# Side-chain swaps in a nanobody against Nautiliaceae thioredoxin

The target, thioredoxin from Nautiliaceae: MKYILTFILIIFIAGCSKNTKPAENHQNIETNQSQQKKPQKENDIIKITFDNFTLKFKENKLIYPKTKTVILFDNNSSYSKAQELVLKKLNVKYYKTDSAYLEKYFNIQYYPTIIVLDKNKTVKYENFTPYEILKAEGF

The starting nanobody, numbered sequentially along the chain: QVQLVESGGGLVQAGGSLRLSCAASGITVSSYSMAWYRQDPGKQRALVARIYTKGFTFYDDSVKGRFTISRDNAKNTVHLQMNSLKPEDTAVYYCNAQNVYDLNHYWGQGTQVTVSS

The predicted pose of the binder on its target:
């Protein structure tokens, strides 16, 4: 165990004496800790709504939609915009999202990403996917 | 156990060429979407080129017309031919394999490409 790390944390006073923006205010807001919810029963459903569509999760597990569902994860990049144009050219019904919950659940690391939910299976297309590839996959 | 081993990186002058190779074991390259990614210091890996199981290709705009991805099924290898290299092509290049149905990514350890002016 090296103790020198604490010594190396010498206060760097220069430059920090000028706060042009207040540091992030950590307000000690009165918390309702005494209002802690009781343990929830087995019918606890999490709903994530985006683009007028809703995905449901029970016990952190996706309840698959009954119909084939195409979801575009979009970060407004040029490749994300190009991907949306390809989906429109294919005449595919799709729903756009940037939901943090869905990004964590599907492990979204690249944009654009297309998630297809069909017949209790998840298919994932990471990065821009050309028209010809999606067409050949039955889009 | 899946392994991807890159080779062919090195130092080259601007305008020169390099050919990167990725030897795969534990998977069949024809059954995967195979790709090359690059990584700049402090940045996320970025897609450079991809070859799909049906043989279609994608290239990032910055490399179109200069780079060619190809697959040799008999040797179970993937290649990136890098022509007309520029200093901005300097990066660590990674071989990647992905199957859209099993959500798995497989990565090599990377090979350094350095393009001097």
């Amino acid at each position: 165990m090296k103790y020198i790390l604490t010594f190396i944390l010498i206060i760097f006073i220069a430059g920090c004496s000028k706060n042009t923006k207040p540091a992030e205010n950590h307000q000690n807001i009165e918390t309702n800790q005494s209002q802690q919810k009781k343990p929830q029963k087995e019918n606890d459903i999490i709903k994530i709504t985006f683009d007028n569509f809703t995905l449901k999760f029970k016990e952190n597990k996706l309840i698959y939609p009954k119909t084939k569902t195409v979801i575009l994860f979009d970060n407004n990049s040029s490749y994300s915009k190009a991907q949306e144009l390809v989906l429109k050219k294919l005449n595919v019904k799709y729903y756009k999202t940037d939901s943090a919950y869905l990004e964590k659940y599907f492990n979204i690391q690249y944009y654009p990403t297309i998630i297809v939910l069909d017949k209790n299976k998840t298919v994932k297309y990471e990065n821009f996917t050309p028209y010809e590839i999606l067409k050949a996959e039955g889009f | 156990q899946v392994q991807l081993v890159e080779s062919g990186g090195g130092l080259v002058q601007a305008g020169g060429s390099l050919r990167l190779s990725c030897a795969a074991s534990g998977i069949t390259v024809s059954s995967y979407s195979m790709a090359w990614y690059r990584q700049d210091p402090g940045k996320q890996r970025a897609l450079v080129a991809r070859i799909y199981t049906k043989g279609f290709t994608f290239y990032d705009d910055s490399v179109k017309g200069r780079f060619t991805i190809s697959r040799d099924n008999a040797k179970n290898t993937v290649h990136l031919q890098m022509n007309s290299l520029k200093p901005e092509d300097t990066a660590v290049y990674y071989c990647n394999a992905q199957n859209v149905y099993d959500l798995n990514h497989y990565w090599g350890q990377g090979t350094q490409v350095t393009v001097s002016s």

All structures and binding outcomes here were predicted by computation, and none was measured.

## R50S+Y101H

R50S+Y101H was predicted to be severely damaging relative to the starting design, the first baseline. The binder's Arg50 in CDR2 had grazed target Glu126 and Asn127, while Tyr101 in CDR3 had rested on target Val123. With both shortened, no reliable binding pose emerged, so neither swap could be blamed individually.

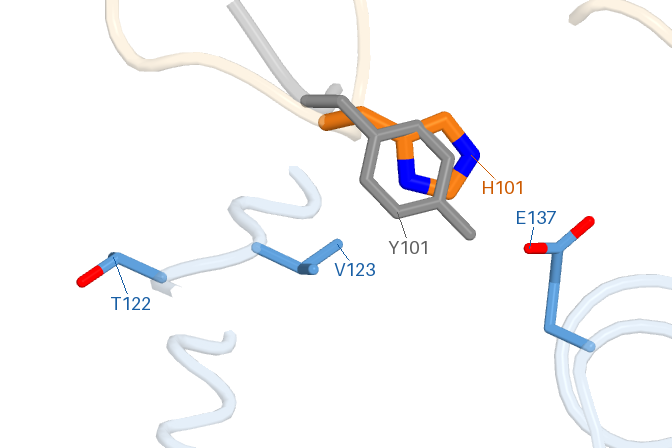
Y101H beside Thr122, Val123 and Glu137, with the old side chain gray, the new one orange and target residues blue. These views use one predicted model apiece and draw its polar contacts as dashes; the description keeps to bonds found in a majority of the models.

## Y101K

On its own, Y101K was also predicted to be very damaging. The binder shifted, and Lys101 only brushed target Thr122 where tyrosine had packed against Val123. A flexible, charged chain was probably a poor substitute for a broad ring on that nonpolar surface.

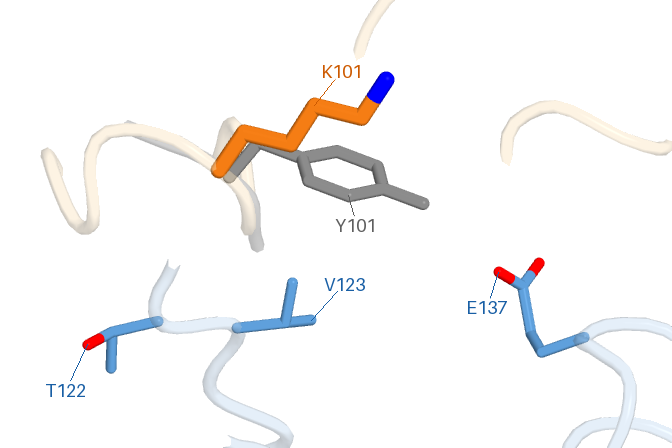
Y101K near target Thr122, Val123 and Glu137.

## R50N+V100Y

The prediction for R50N+V100Y was damaging. Asn50 made no lasting contact. In CDR3, Tyr100 retained valine's backbone hydrogen bond to target Lys124 and its packing on Lys124 and Tyr125, but lost Val123. The binder moved, gaining hydrogen bonds to the target backbone through Tyr52 and Gln98, yet these did not rescue the design.

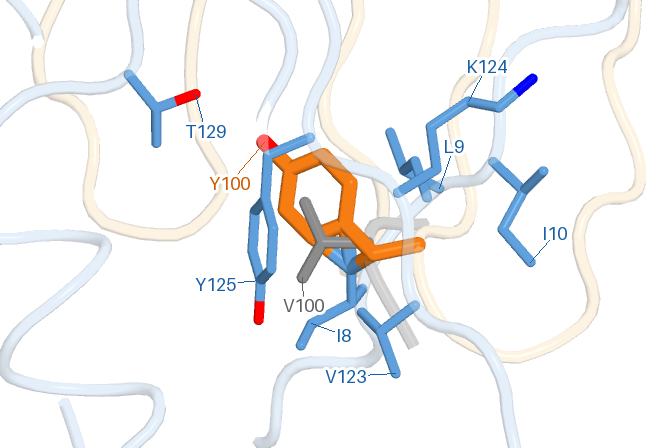
V100Y with target Val123, Lys124, Tyr125 and other nearby residues, the old binder overlaid on the new pose.

## F56V

F56V was predicted to be advantageous and became the baseline. In CDR2, Phe56 had lain against Glu132 and Ile133 on a target helix; valine kept only Ile133, and the binder's Phe58 lost contact with Pro130. Fewer contacts hardly explain a gain, though a compact hydrophobic group may have suited Ile133 without crowding the charged Glu132.

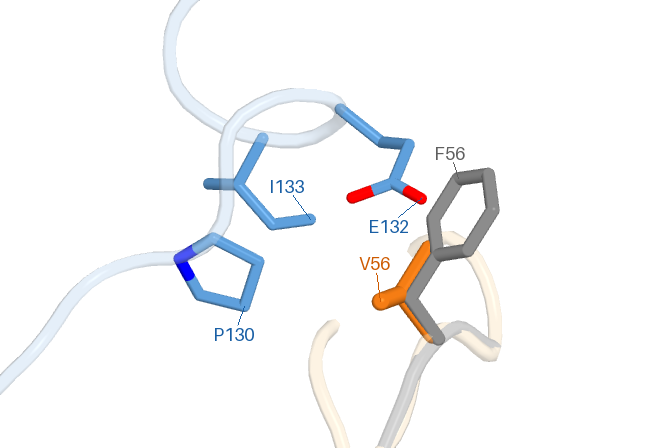
F56V near target Pro130, Glu132 and Ile133, the old binder overlaid on the new pose.

## Y52W+D102L

Y52W+D102L was predicted to be tolerated, with no real change, and was not kept. In CDR2, Trp52 preserved tyrosine's packing on target Pro130 and Ile133 and added Thr129. Neither aspartate nor leucine at CDR3 position 102 held a steady contact. The added packing may have been offset by two losses: binder Lys54 left target Ala136, and Val100 lost its backbone bond to Lys124.

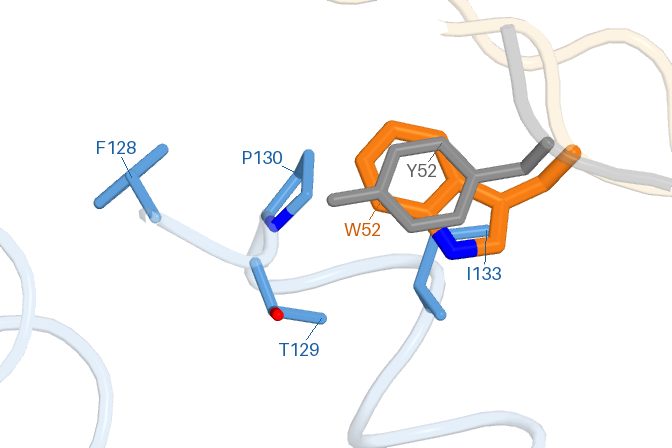
Y52W with target Phe128, Thr129, Pro130 and Ile133.

## Y52D+K54D

Heavy damage was predicted for Y52D+K54D, which gave no trustworthy pose. The binder's Tyr52 had covered target Pro130 and Ile133, and Lys54 had leaned on Ala136. Two aspartates probably suited this nonpolar patch poorly, especially with the target's acidic Glu132 and Glu137 nearby.

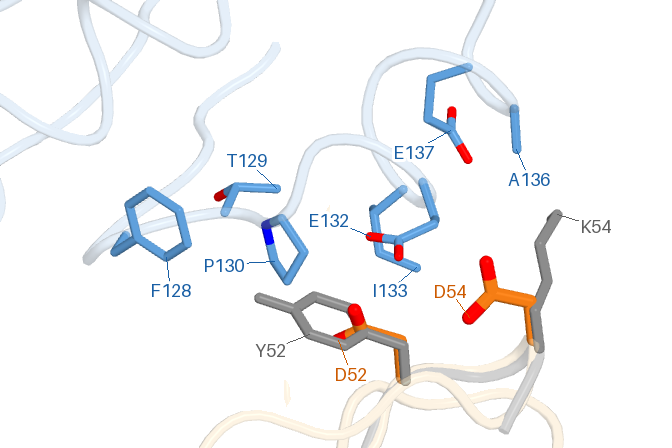
Y52D+K54D near target Pro130, Ile133 and Ala136, the variant overlaid on the earlier pose.

## Q98N+V100S

Q98N+V100S, both in CDR3, was predicted to be advantageous and joined F56V in the baseline. Asn98 only grazed target Glu126, to which glutamine had hydrogen-bonded. Ser100 gave up packing on Val123 and Lys124, but kept Tyr125 and the backbone pairing with Lys124, and added another hydrogen bond to that backbone. The binder's Tyr101 also reached target Glu137. A small hydroxyl side chain plausibly suited the exposed strand, although neither swap was tested alone.

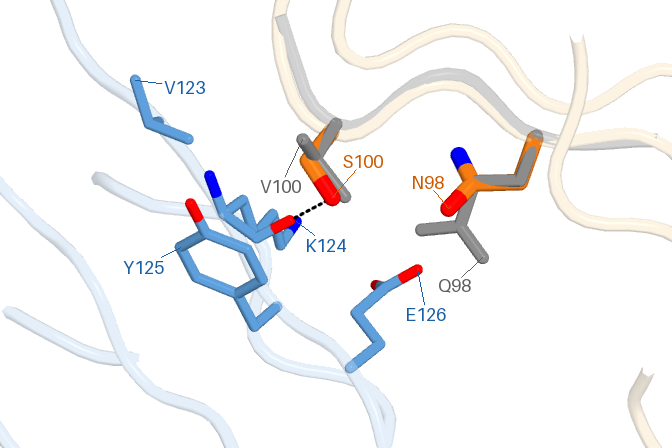
Q98N+V100S along target Val123 to Glu126, the old binder overlaid on the new pose.

## Y52I+S100W

With Y52I+S100W, the predicted effect was severely damaging. No dependable pose remained. Isoleucine removed the binder's ring from target Pro130 and Ile133, while tryptophan put great bulk where serine had bonded to the Lys124 backbone. Either could have disrupted the fit.

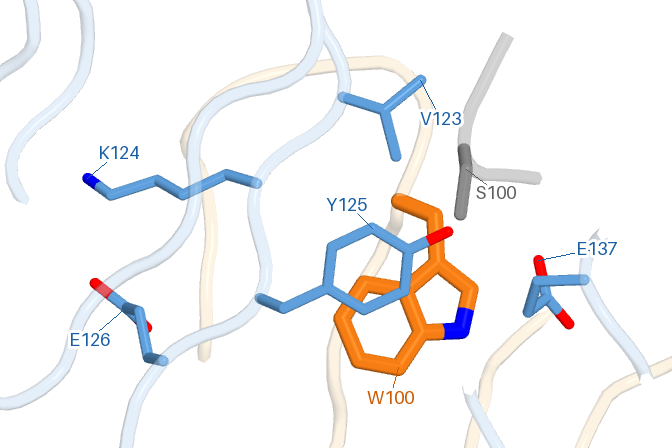
S100W beside target Val123 to Glu126, and Glu137.

## R50H+F58Y

R50H+F58Y was predicted to be highly damaging. In this baseline, the binder's Arg50 hydrogen-bonded to the backbone of target Glu126, which the shorter histidine scarcely reached. In CDR2, Tyr58 kept phenylalanine's contact with target Phe128 but traded Tyr79 for Pro130. These losses apparently outweighed a new bond from binder Tyr52 to the Phe128 backbone.

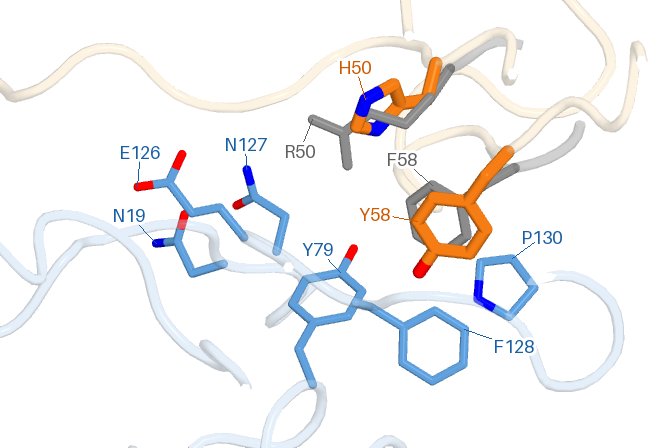
R50H+F58Y with target residues including Tyr79, Glu126, Phe128 and Pro130.

## K54R+S100R

K54R+S100R came out as damaging in the prediction. Arg54 packed on target Ala136 as lysine had. Arg100 kept the backbone pairing with Lys124, reached Val123 and formed a salt bridge with Glu137. However, serine's extra hydrogen bond disappeared, the pose shifted, and binder Tyr101 lost its packing on Glu137. The salt bridge may have come at the expense of a better existing arrangement.

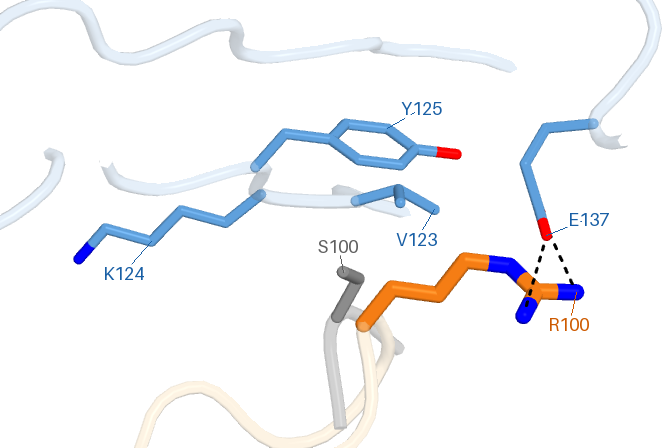
S100R with target Val123, Lys124, Tyr125 and Glu137.

## V56D+S100N

V56D+S100N was predicted to be very damaging and yielded no credible pose. The binder's Val56, by now packed on both Pro130 and Ile133 of the target, became a charged residue that would be costly to bury there. Asparagine might also have failed to reproduce serine's bonding to target Lys124.

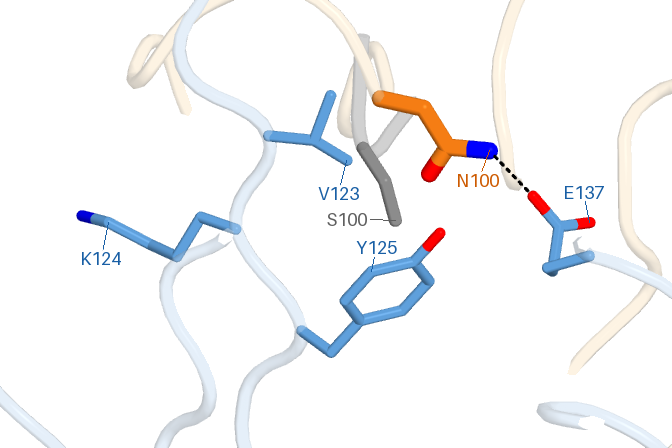
S100N near target Val123, Lys124, Tyr125 and Glu137.

## V56L+S100Y

For V56L+S100Y, the modelled outcome was again severely damaging. Leu56 held target Pro130 but lost Ile133. Tyr100 still packed on Tyr125, but both hydrogen bonds to Lys124 vanished, as did the bond from binder Arg50 to Glu126. The larger side chains may have kept the binder from settling against the target strand.

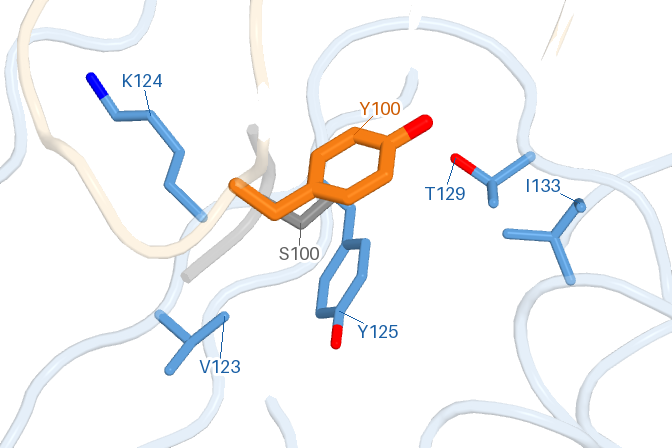
S100Y with target Val123, Lys124, Tyr125, Thr129 and Ile133, the old binder overlaid on the new pose.

## N98H+S100R

N98H+S100R was predicted to be strongly damaging. His98 brushed target Lys124 instead of Glu126. Arg100 again formed a salt bridge with Glu137, but this time had no hydrogen bond to Lys124, and binder Tyr101 lost both its packing and its hydrogen bond with Glu137. Arginine seemed to compete with its own neighbour for that glutamate.

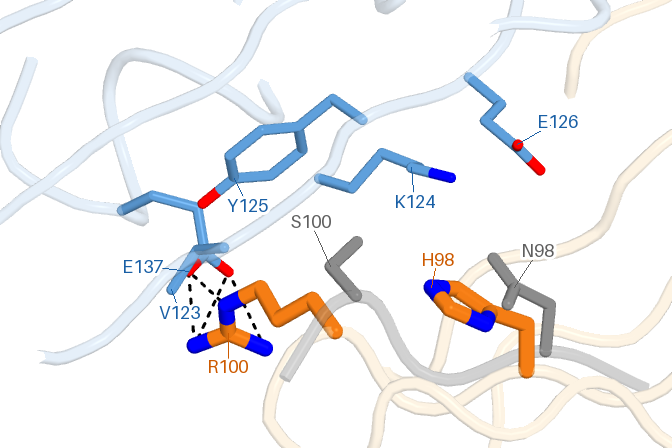
N98H+S100R beside target Val123 to Glu126, and Glu137.

## Y52E+V56T

Severe damage was predicted for Y52E+V56T, and the binder found no convincing pose. Both original side chains had packed on target Pro130 and Ile133. Glutamate brought charge and threonine a hydroxyl, probably leaving that patch without a suitable hydrophobic partner.

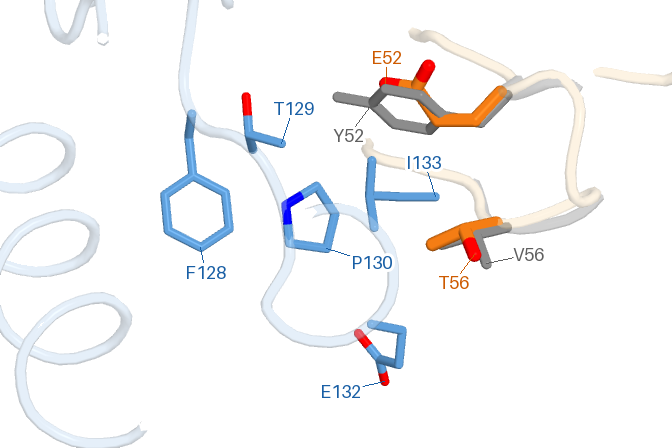
Y52E+V56T near target Pro130, Glu132 and Ile133, the variant overlaid on the earlier pose.

## Y52N+F58Y

Y52N+F58Y was likewise predicted to be very damaging, with no reliable pose. Asparagine removed the binder's ring from target Pro130 and Ile133, and tyrosine added a hydroxyl where Phe58 had met Tyr79 and Phe128. Even an uncharged replacement at position 52 may have been inadequate, though F58Y had already appeared in another poor design.

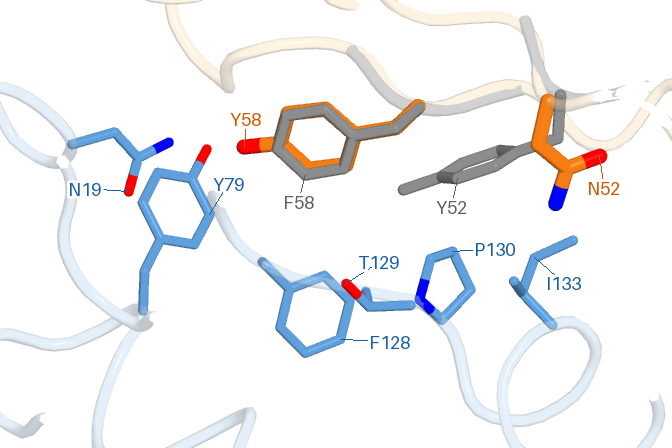
Y52N+F58Y near target Tyr79, Phe128, Pro130 and Ile133, the variant overlaid on the earlier pose.

## V56E+L103I

The prediction for V56E+L103I was heavily damaging, and the pose could not be established. Glutamate put a charge where the binder's valine had met target Pro130 and Ile133. In CDR3, isoleucine changed the branching of a side chain that had rested on target Lys124. The charge seemed the likelier cause, but was not tested separately.

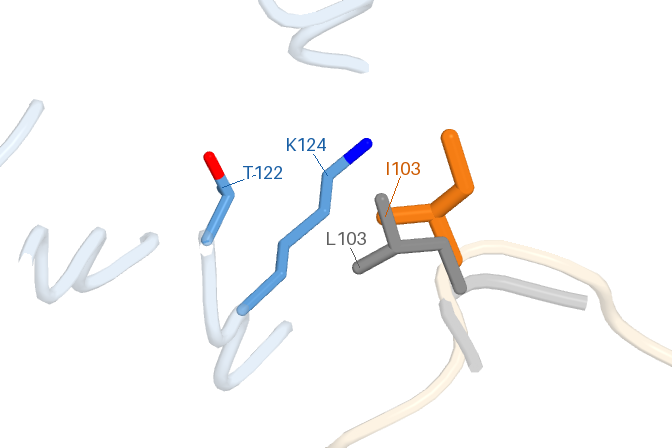
L103I near target Thr122 and Lys124, the variant overlaid on the earlier pose.

## Y59W+H105R

Y59W+H105R was predicted to be tolerated, about level with the baseline, and was not carried forward. At CDR2 position 59, either ring only skimmed target Tyr79. In CDR3, Arg105 replaced histidine's hydrogen bond and packing on target Glu126 with a salt bridge, and the pose shifted. It also approached the positive Lys124, so attraction and repulsion may have cancelled.

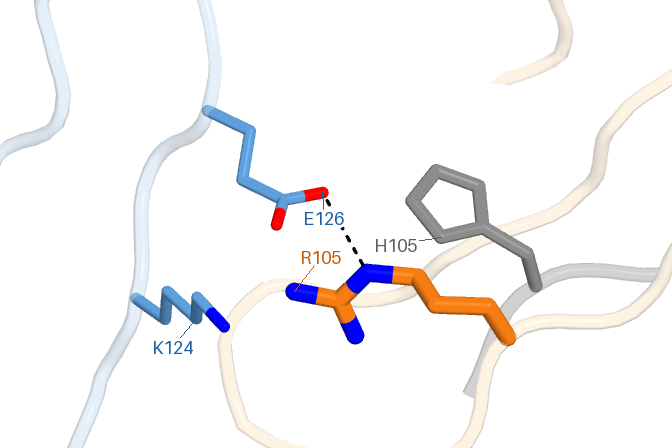
H105R with target Lys124 and Glu126.

## D102L+N104V

D102L+N104V was predicted to be advantageous and became the baseline. Neither CDR3 position contacted the target steadily before or after. Between them, however, Leu103 extended its packing from target Lys124 to Thr122 and Val123. The swaps may have reshaped the loop, but their separate contributions remained unknown.

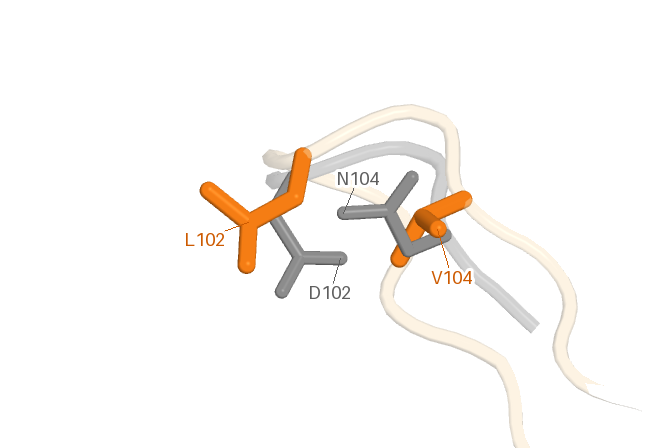
D102L+N104V, with no target residue close enough to be drawn.

## The final design

The best design carried F56V+Q98N+V100S+D102L+N104V. Its modelled interface was confident, and it was predicted to bind far better than the start.

Its sequence: QVQLVESGGGLVQAGGSLRLSCAASGITVSSYSMAWYRQDPGKQRALVARIYTKGVTFYDDSVKGRFTISRDNAKNTVHLQMNSLKPEDTAVYYCNANNSYLLVHYWGQGTQVTVSS

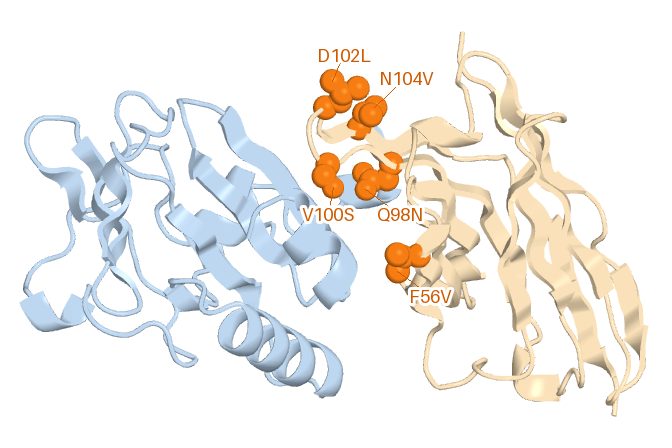
The final complex, with the target pale blue, the binder pale orange and side chains that differ from the start as orange spheres.

## What this target wants from a binder

On the target's Pro130 and Ile133 patch, the predictions favored an aromatic residue at binder position 52 and a compact, hydrophobic valine at 56. Every design with an acidic or small polar residue at either position fared badly, though always alongside a second swap. Nearby, the best design kept Phe58 against target Tyr79 and Phe128, and Arg50 bonded to the Glu126 backbone.

Along the target strand from Thr122 to Glu126, the predictions favored serine at binder position 100, paired with the Lys124 backbone and accompanied by Asn98. They also favored Tyr101 against Val123 and Glu137, and Leu103 flanked by hydrophobic residues. His105 supplied a hydrogen bond to Glu126. Framework residues Tyr37, Gln44, Leu47, Asp60 and Asp61 contacted the target's Tyr79, Gln109, Tyr110 and Asn127, but were never varied.

The predictions argued against lysine at 101, bulky side chains at 100 and shorter ones at 50, with only the first tested alone. No design that gained a salt bridge was predicted to improve, and preserving backbone hydrogen bonds and well-fitted nonpolar packing appeared to matter more.